Side-chain substitutions in an antibody Fv modelled against CutA

The target is the divalent-cation tolerance protein CutA from the Alteromonas/Salinimonas group: MTIKLILCTVPNEDVANDIAYALLQNKLAACVNIIKGIRSVYEWQGKIETDTECQLIIKTNTQKVLQAYEKVSKLHPYDVPEWLELNAEASHAYGHWLQATLQ

The starting binder is an antibody Fv: VH: QVQLVQSGAEVKKPGASVKVSCKASGYTFNLYFIHWVRQAPGQGLEWVGWINFLIGVSFYAQKFRGRVTMTRDTSISTAYMELSRLRSDDTAVYYCARVEMAVKKPNSTLDPWGRGTLVTVSS VL: QAVLTQPPSVSGAPGQRVTISCTGSSSNIGAGTNVHWYQQLPGTAPKLLIYENNKRPSGVPDRFSGSKSGTSASLAITGLQAEDEADYYCQSVVLIGKRIVFGGGTQLTVL

Structure prediction before any mutation:
């Protein structure tokens, strides 16, 4: 069963929690993993920048992913938040639970 | 060199709606927010909300939720703010202002501003 | 009911220095967000005066300066001139939702 996994970074745990709870409360994600202590290294305006962030892994489906993106775009502190969509094959049991939860 | 050109003054009755436009001109990558800010006569600045001009997602101050709608038309570089169920205390100058997007941190700098649109609500 | 607190008015004689305070909270300035300042001349739209706490856009004289510390910010105007008579607003942001917050404005009078 094909589901959507979303990679989205946030600046801290408080933002991570706010976004995760908003997605679940609006049935836009079935589960959000929050991984703390992510070190991000990137180039911005000609300089190499380093930040400490949290990684969200948002578990949703094709029917909800656009609405999830719109919700996160409203809440996220960054002007252009990371939003990487991956297709994943879930086991039958997990995929069934996910689809039922998002109804 | 970016300019924001707003629509003209409006006179409305209580209970009506008003739609104010804000046309961006000059060089842009469409990577900006349009914020709406109002100022009642003799009062300070009050934030109404923003629209992400690239993707069309909007966010409103709690006071205006349920009465305000922000939209945009990318083909003519124009943002709109519509306020419904007008009351006399909605009489204000309504400004649009731009925030250019940064990648990680929010820019939050309002520059430039439109000249404002006076909306008068009177019976 | 402004979220950031500014004195309602300040005054000074030509050539003097004035400061305008801007006090926020842990949810805005205290969260490490930038403070911006706007000048509003009578009958005109606000104009960016100071951005990112202490930076001046092109065309703003160096007698205008800004600072930020803790939950507060300050605008300083030295060498006060008659054309500085205006309203001044501070502005910050609440990170979740990128919500703009303004000060109540300060009316500067040049004596």

The site includes helical target residues from Val15 to Ile19 and Tyr69 to Leu75, the loop from His76 to Val80, and strands bearing aromatic Tyr42 and Trp44 and acidic Glu49, Asp51 and Glu53. Initially, CDR-H2 lies against Tyr69, Glu70 and Lys74, CDR-H1 meets Asp79, CDR-H3 spans the loop and strands, and CDR-L3 covers Asp18 and Leu75 to Pro77. Numbering is sequential along each chain, following no antibody convention, and binder residues are marked heavy-chain or light-chain. All structures and binding outcomes here come from computation, and none has been measured.

1. Heavy-chain Pro106 to Ala and Asn107 to Gly, with light-chain Ile96 to Val, decrease predicted affinity. The shorter valine meets target Val15 but no longer reaches Asp18 and Leu75. The heavy-chain positions keep their contacts, and neighbouring heavy-chain Lys105 gains a main-chain hydrogen bond to target Asp79. Lost packing or a more flexible CDR-H3 may outweigh that gain. The starting design remains the incumbent, the best so far and the parent of the next variant.

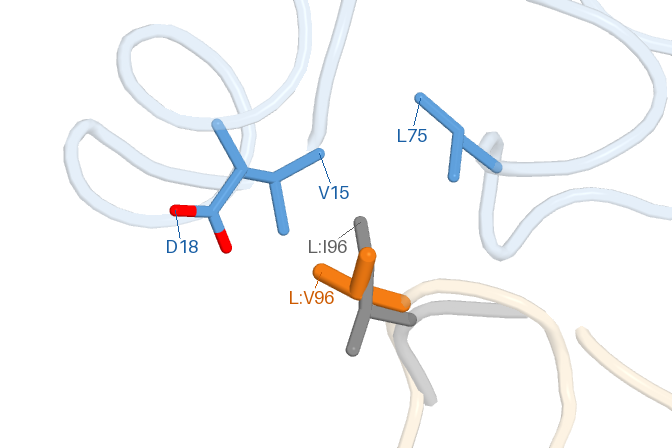
Light-chain Ile96 to Val, with the old side chain gray, the new one orange, and target Val15, Asp18 and Leu75 blue. The close-ups each come from a single predicted structure, whose polar contacts are dashed; the text goes by what most predictions agree on, which may be fewer bonds.

2. With heavy-chain Phe59 to Tyr and Pro106 to Leu, predicted affinity rises. Tyrosine rests on target Lys74 as phenylalanine does, while leucine packs against target Pro77, which proline only grazes. Main-chain hydrogen bonds appear from heavy-chain Ala102 and Lys104 to target Val80, and from heavy-chain Lys105 to target Asp79. Removing proline's constraint may let CDR-H3 settle along the target loop, although neither substitution is tested alone. Both are carried forward.

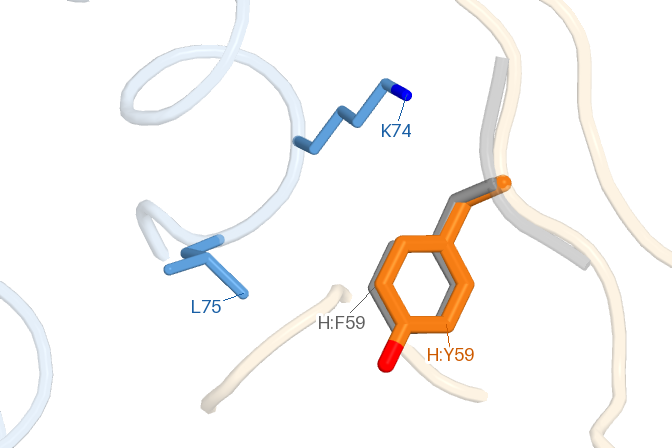
Heavy-chain Phe59 to Tyr beside target Lys74 and Leu75.

3. Heavy-chain Ala102 to Phe and Lys105 to Met, with light-chain Ile96 to Tyr, are strongly disfavored by the calculation. The complex cannot be modelled reliably, so the new contacts are unknown. In the incumbent, heavy-chain Lys105 hydrogen-bonds to target Tyr42, lies against Trp44 and forms a salt bridge with Glu49. Methionine has similar length but no charge, and the added rings may crowd their sites.

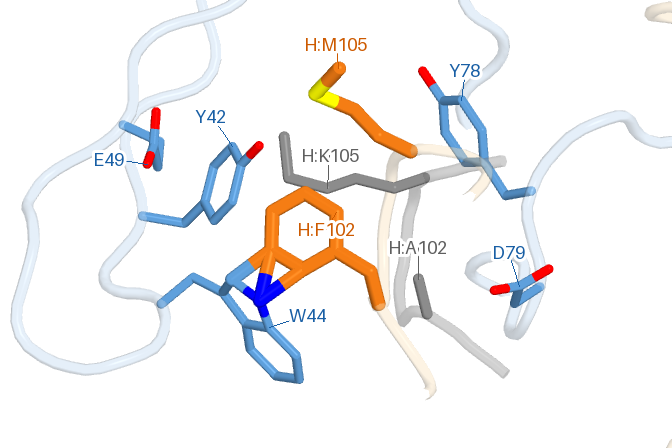
Heavy-chain Lys105 to Met and Ala102 to Phe, with target Tyr42, Trp44, Glu49 and Asp79.

4. This variant combines heavy-chain Ser58 to Thr, Lys104 to Arg, Asn107 to Ser and Thr109 to Ile, and predicted affinity increases. Where lysine pairs with target Glu53, arginine bridges both Asp51 and Glu53 and adds packing and a hydrogen bond with Tyr42. Its broad, flat guanidinium group plausibly suits this acidic, aromatic patch. The threonine backbone also bonds to target Lys74, serine preserves the backbone bond to target Asp79, and isoleucine makes no lasting contact. Credit cannot be divided, and all four enter the incumbent.

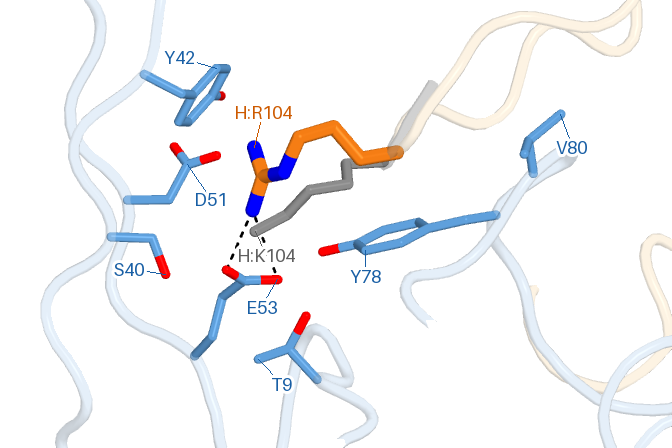
Heavy-chain Lys104 to Arg among target Tyr42, Asp51, Glu53 and Tyr78.

5. Heavy-chain Arg104 to Lys and Leu106 to Arg accompany light-chain Ile96 to Leu. Predicted affinity falls sharply. The restored lysine keeps target Glu53 but gives up the Asp51 salt bridge and the Tyr42 hydrogen bond. The other two positions retain their partners, which suggests that heavy-chain Arg104 matters, though placing a charge against nonpolar target Pro77 may also be costly.

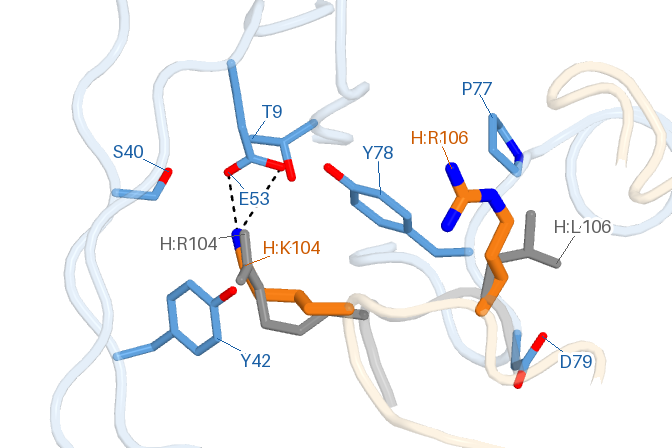
Heavy-chain Arg104 to Lys and Leu106 to Arg, with target Tyr42, Glu53, Pro77 and Tyr78.

6. Heavy-chain Val57 to Leu and Leu106 to Arg, with light-chain Leu95 to Ile, produce a large decrease in predicted affinity. The substituted heavy-chain positions keep their partners, but light-chain Ile95 and Lys98 no longer pack against target Pro77, and heavy-chain Trp50 and Thr58 release target Lys74. A new bond from light-chain Lys98 to the target Tyr78 backbone apparently does not compensate. Even modest changes of shape may displace neighbours, although the arginine is again a possible cause.

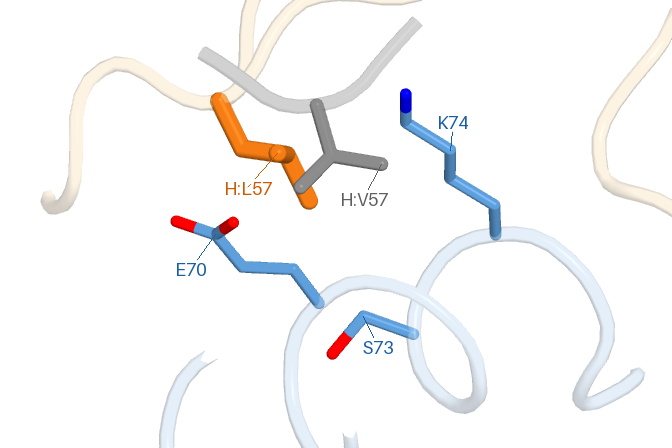
Heavy-chain Val57 to Leu beside target Glu70, Ser73 and Lys74.

7. The pairing of heavy-chain Thr58 to Asp with light-chain Leu95 to Ser is heavily disfavored by the calculation, and no dependable binding geometry emerges. Serine lacks the hydrocarbon bulk that leucine sets against target Pro77. Aspartate might seem a partner for target Lys74, but threonine bonds to that residue through its backbone, so a carboxylate here need not point toward it.

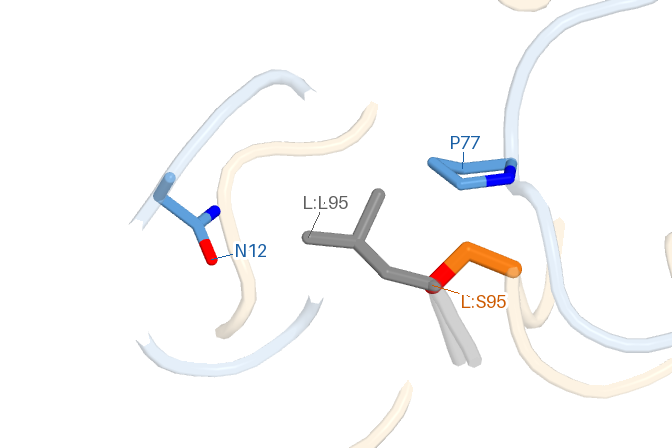
Light-chain Leu95 to Ser near target Asn12 and Pro77.

8. With heavy-chain Phe33 to Arg, Tyr59 to Trp and Lys105 to Ala, plus light-chain Lys98 to His, predicted affinity falls steeply. Arginine gains a salt bridge to target Asp79, and tryptophan still covers target Lys74. Alanine, however, keeps only its main-chain bond, abandoning target Tyr42, Trp44 and Glu49, while histidine misses the target Ser73 backbone. Heavy-chain Trp50, Arg104 and Leu106 also lose contacts. The new ion pair seems a poor exchange for these losses.

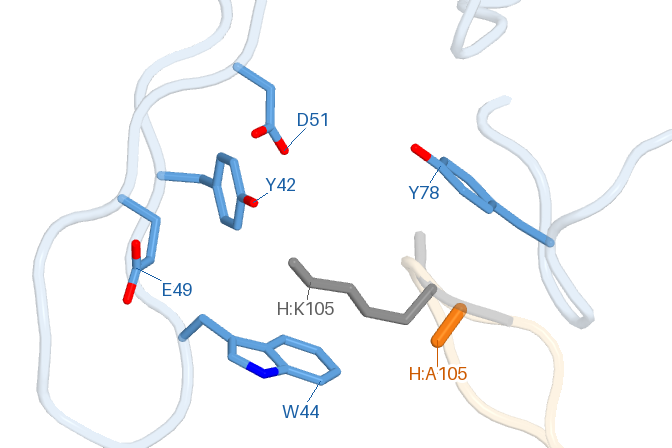
Heavy-chain Lys105 to Ala, with target Tyr42, Trp44 and Glu49.

9. Heavy-chain Tyr59 to His and light-chain Lys98 to Met greatly decrease predicted affinity. The smaller histidine ring only brushes target Lys74. Methionine lies along target Leu75, His76 and Pro77 but cannot donate lysine's hydrogen bonds to the Ser73 and His76 backbone, and light-chain Gly97 loses its bond to target Leu75. Added packing appears not to replace these polar anchors.

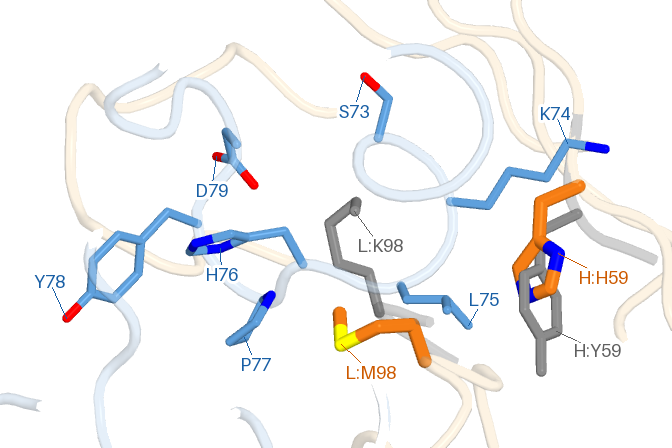
Light-chain Lys98 to Met and heavy-chain Tyr59 to His along target Ser73 to Asp79.

10. Heavy-chain Phe33 to Tyr, Val57 to Ile, Tyr59 to Phe and Val103 to Pro come together, and predicted affinity falls far below the incumbent's. The Fv's placement is too uncertain for contacts to explain why. Proline is the least conservative change: it replaces a valine lying against target Val80 and may distort a stretch of CDR-H3 that bonds through its backbone.

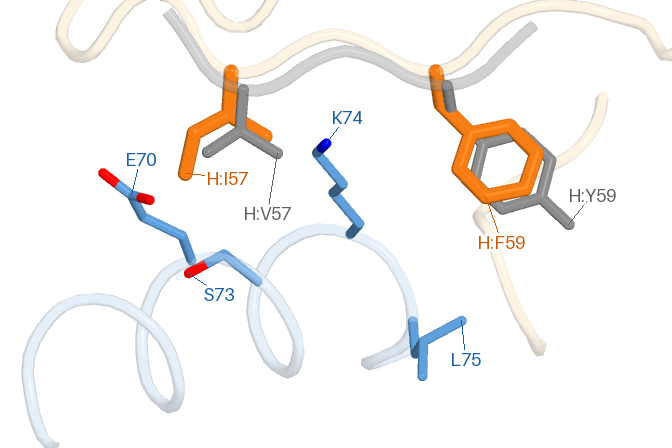
Heavy-chain Val57 to Ile and Tyr59 to Phe beside target Glu70, Ser73, Lys74 and Leu75.

11. A variant bearing heavy-chain Phe33 to Asn, Lys105 to Leu, Leu106 to Val and Ser107 to Tyr is strongly disfavored by the calculation. Leucine retains target Trp44 but loses Tyr42, Glu49 and the Asp79 main-chain bond, and CDR-H3's backbone bonds to target Val80 disappear. Valine stays on target Pro77, asparagine bonds to target Asp79, and tyrosine trades its backbone bond for contacts with target Trp44 and Gln45. These new interactions seem worth less than the salt bridge and backbone pairing.

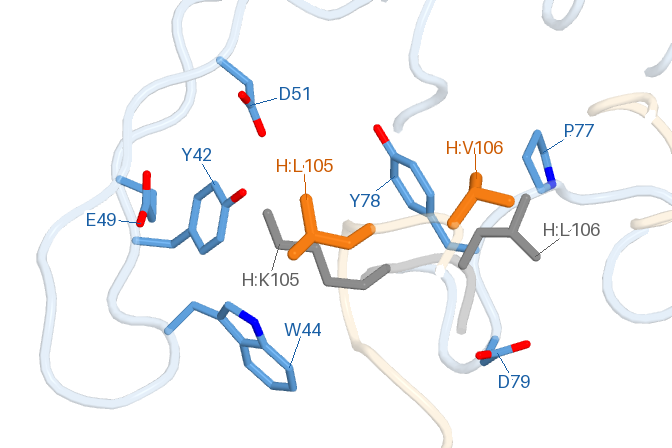
Heavy-chain Lys105 to Leu and Leu106 to Val, with target Tyr42, Trp44, Glu49 and Pro77.

12. Heavy-chain Ile55 to Gln, Arg104 to Asn and Lys105 to Phe join light-chain Ile96 to Trp. Predicted affinity decreases sharply, with no trustworthy model of the complex. The variant removes both cations that pair with target Glu49, Asp51 and Glu53, a likely penalty. It also makes the partner of target Tyr69 polar and adds bulk near target Asp18 and Leu75.

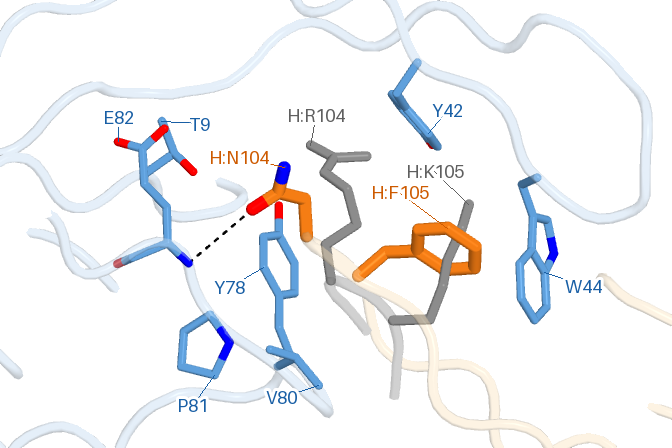
Heavy-chain Arg104 to Asn and Lys105 to Phe among target Tyr42, Trp44, Tyr78 and Val80.

13. Heavy-chain Glu100 to Lys and Ala102 to Gln, with light-chain Val94 to Ile, are favored by the calculation. The contacts do not explain the gain. Glutamine keeps alanine's packing against target Trp44 and its backbone bond to Asp79 but loses that to Val80, and the light-chain position makes no stable contact either way. Lysine, like glutamate, only skims target Asp79, although reversing the charge may relieve repulsion from this acidic surface. All three pass into the incumbent.

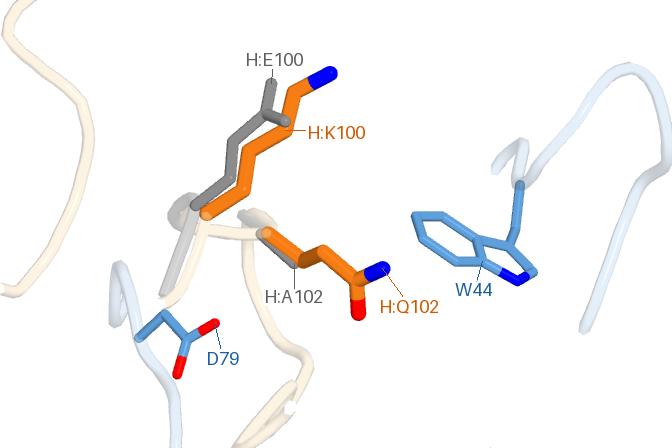
Heavy-chain Ala102 to Gln and Glu100 to Lys near target Trp44 and Asp79.

14. With heavy-chain Phe33 to Asn, Trp50 to Asp, Val103 to Tyr and Lys105 to Phe, predicted affinity falls a long way. The binding geometry is unresolved, leaving only the old contacts as a guide. The rings that cover target Asp79 and Lys74 are gone, as is the charge paired with target Glu49, and tyrosine may be too large for valine's place beside target Val80.

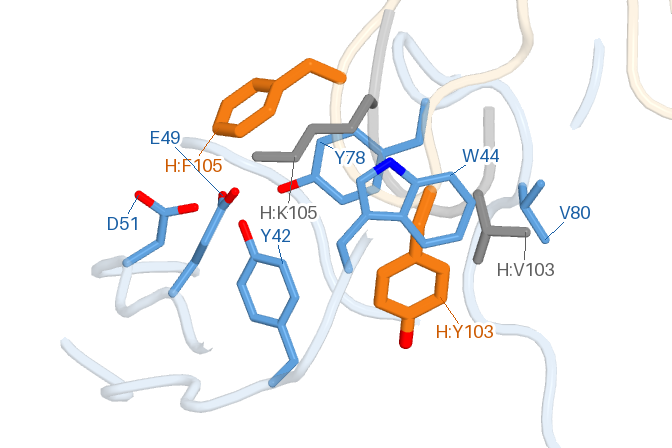
Heavy-chain Lys105 to Phe and Val103 to Tyr, with target Tyr42, Trp44, Glu49 and Val80.

15. Heavy-chain Phe33 to Arg, Thr58 to Glu, Arg104 to Pro and Ser107 to Gly bring a large fall in predicted affinity and leave the Fv without a clear orientation. Proline can reproduce neither arginine's salt bridges to target Asp51 and Glu53 nor its backbone NH. It is a plausible cause, though the other substitutions may contribute.

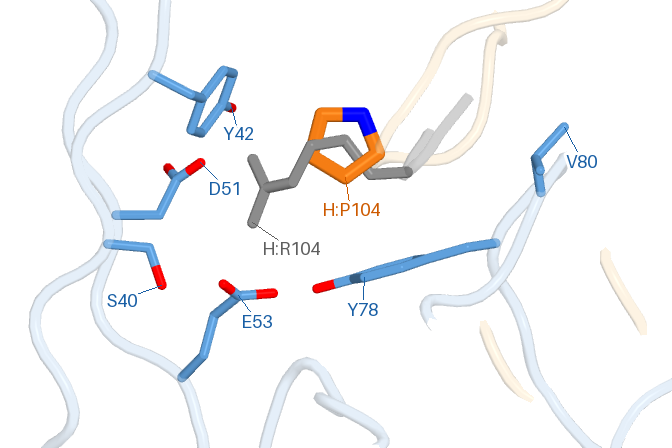
Heavy-chain Arg104 to Pro among target Tyr42, Asp51, Glu53 and Val80.

16. Heavy-chain Val57 to Tyr and Tyr59 to Ser are strongly disfavored by the calculation. The new tyrosine adds target Ser73 to valine's contacts with Glu70 and Lys74, but serine leaves target Lys74. Heavy-chain Ile55, Thr58 and Arg104 also part from target Tyr69, Lys74 and Tyr78, respectively. Moving the ring within CDR-H2 appears to disturb its fit to the helix.

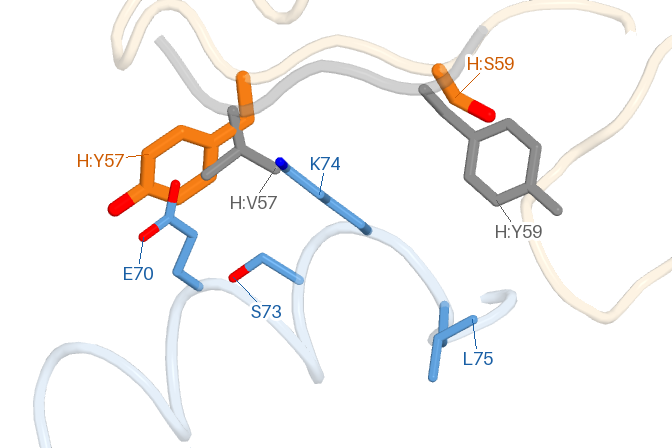
Heavy-chain Val57 to Tyr and Tyr59 to Ser beside target Glu70, Ser73 and Lys74.

17. When heavy-chain Ile55 to Phe and Val103 to Phe are combined with light-chain Lys98 to Thr, predicted affinity decreases greatly. No reliable structure results. The rings may overfill spaces that branched side chains occupy against target Tyr69 and Val80, and threonine is probably too short to reach the backbone of target Ser73 and His76.

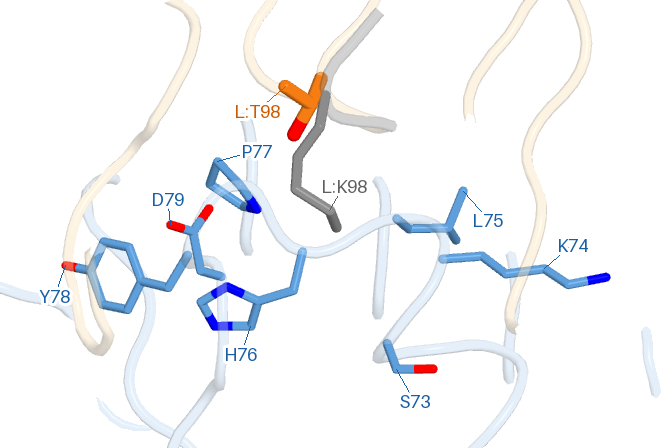
Light-chain Lys98 to Thr, with target Ser73, His76 and Pro77.

18. With heavy-chain Leu106 to Pro, Ser107 to Asn and Ile109 to Pro, predicted affinity falls. Heavy-chain Pro106 touches target Tyr78 as well as Pro77, and heavy-chain Pro109, like isoleucine, has no lasting partner. However, heavy-chain positions 105 and 107 lose their backbone bonds to target Asp79, and heavy-chain Arg104 loses target Tyr78 and Val80. As variant 2 suggests, proline may hold CDR-H3 out of alignment with the target loop.

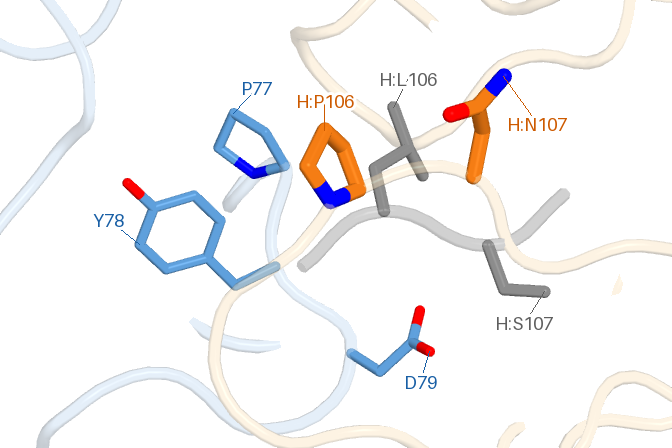
Heavy-chain Leu106 to Pro and Ser107 to Asn beside target Pro77, Tyr78 and Asp79.

The best design overall is variant 13, with a confidently modelled interface and a predicted affinity far above the start. It carries heavy-chain Ser58 to Thr, Phe59 to Tyr, Glu100 to Lys, Ala102 to Gln, Lys104 to Arg, Pro106 to Leu, Asn107 to Ser and Thr109 to Ile, with light-chain Val94 to Ile.

Its sequence is: VH: QVQLVQSGAEVKKPGASVKVSCKASGYTFNLYFIHWVRQAPGQGLEWVGWINFLIGVTYYAQKFRGRVTMTRDTSISTAYMELSRLRSDDTAVYYCARVKMQVRKLSSILDPWGRGTLVTVSS VL: QAVLTQPPSVSGAPGQRVTISCTGSSSNIGAGTNVHWYQQLPGTAPKLLIYENNKRPSGVPDRFSGSKSGTSASLAITGLQAEDEADYYCQSVILIGKRIVFGGGTQLTVL

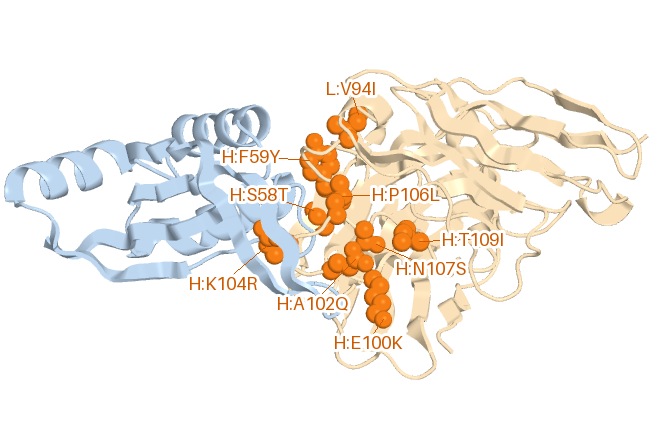
The whole final complex, with the target pale blue, the binder pale orange and side chains that differ from the start as orange spheres.

Because substitutions come in groups, preferences at single positions are inferences. The predictions favor a cationic CDR-H3, with heavy-chain Arg104 against target Asp51, Glu53 and Tyr42, and heavy-chain Lys105 against target Glu49, Tyr42 and Trp44, on a backbone that pairs with target Asp79 and Val80. They favor leucines at heavy-chain 106 and light-chain 95 around target Pro77, and a long hydrogen-bond donor, light-chain Lys98, for the target Ser73 and His76 backbone. Aromatic heavy-chain Phe33, Trp50 and Tyr59 cover target Asp79 and Lys74, while branched heavy-chain Ile55, Val57 and Val103 and light-chain Ile96 complete the packing.

The predictions disfavor variants that remove those positive charges, put acids at heavy-chain 50 or 58, replace the branched residues with aromatic rings, or introduce proline into CDR-H3. They tend not to reward a new side-chain contact when it comes at the expense of existing salt bridges or backbone hydrogen bonds.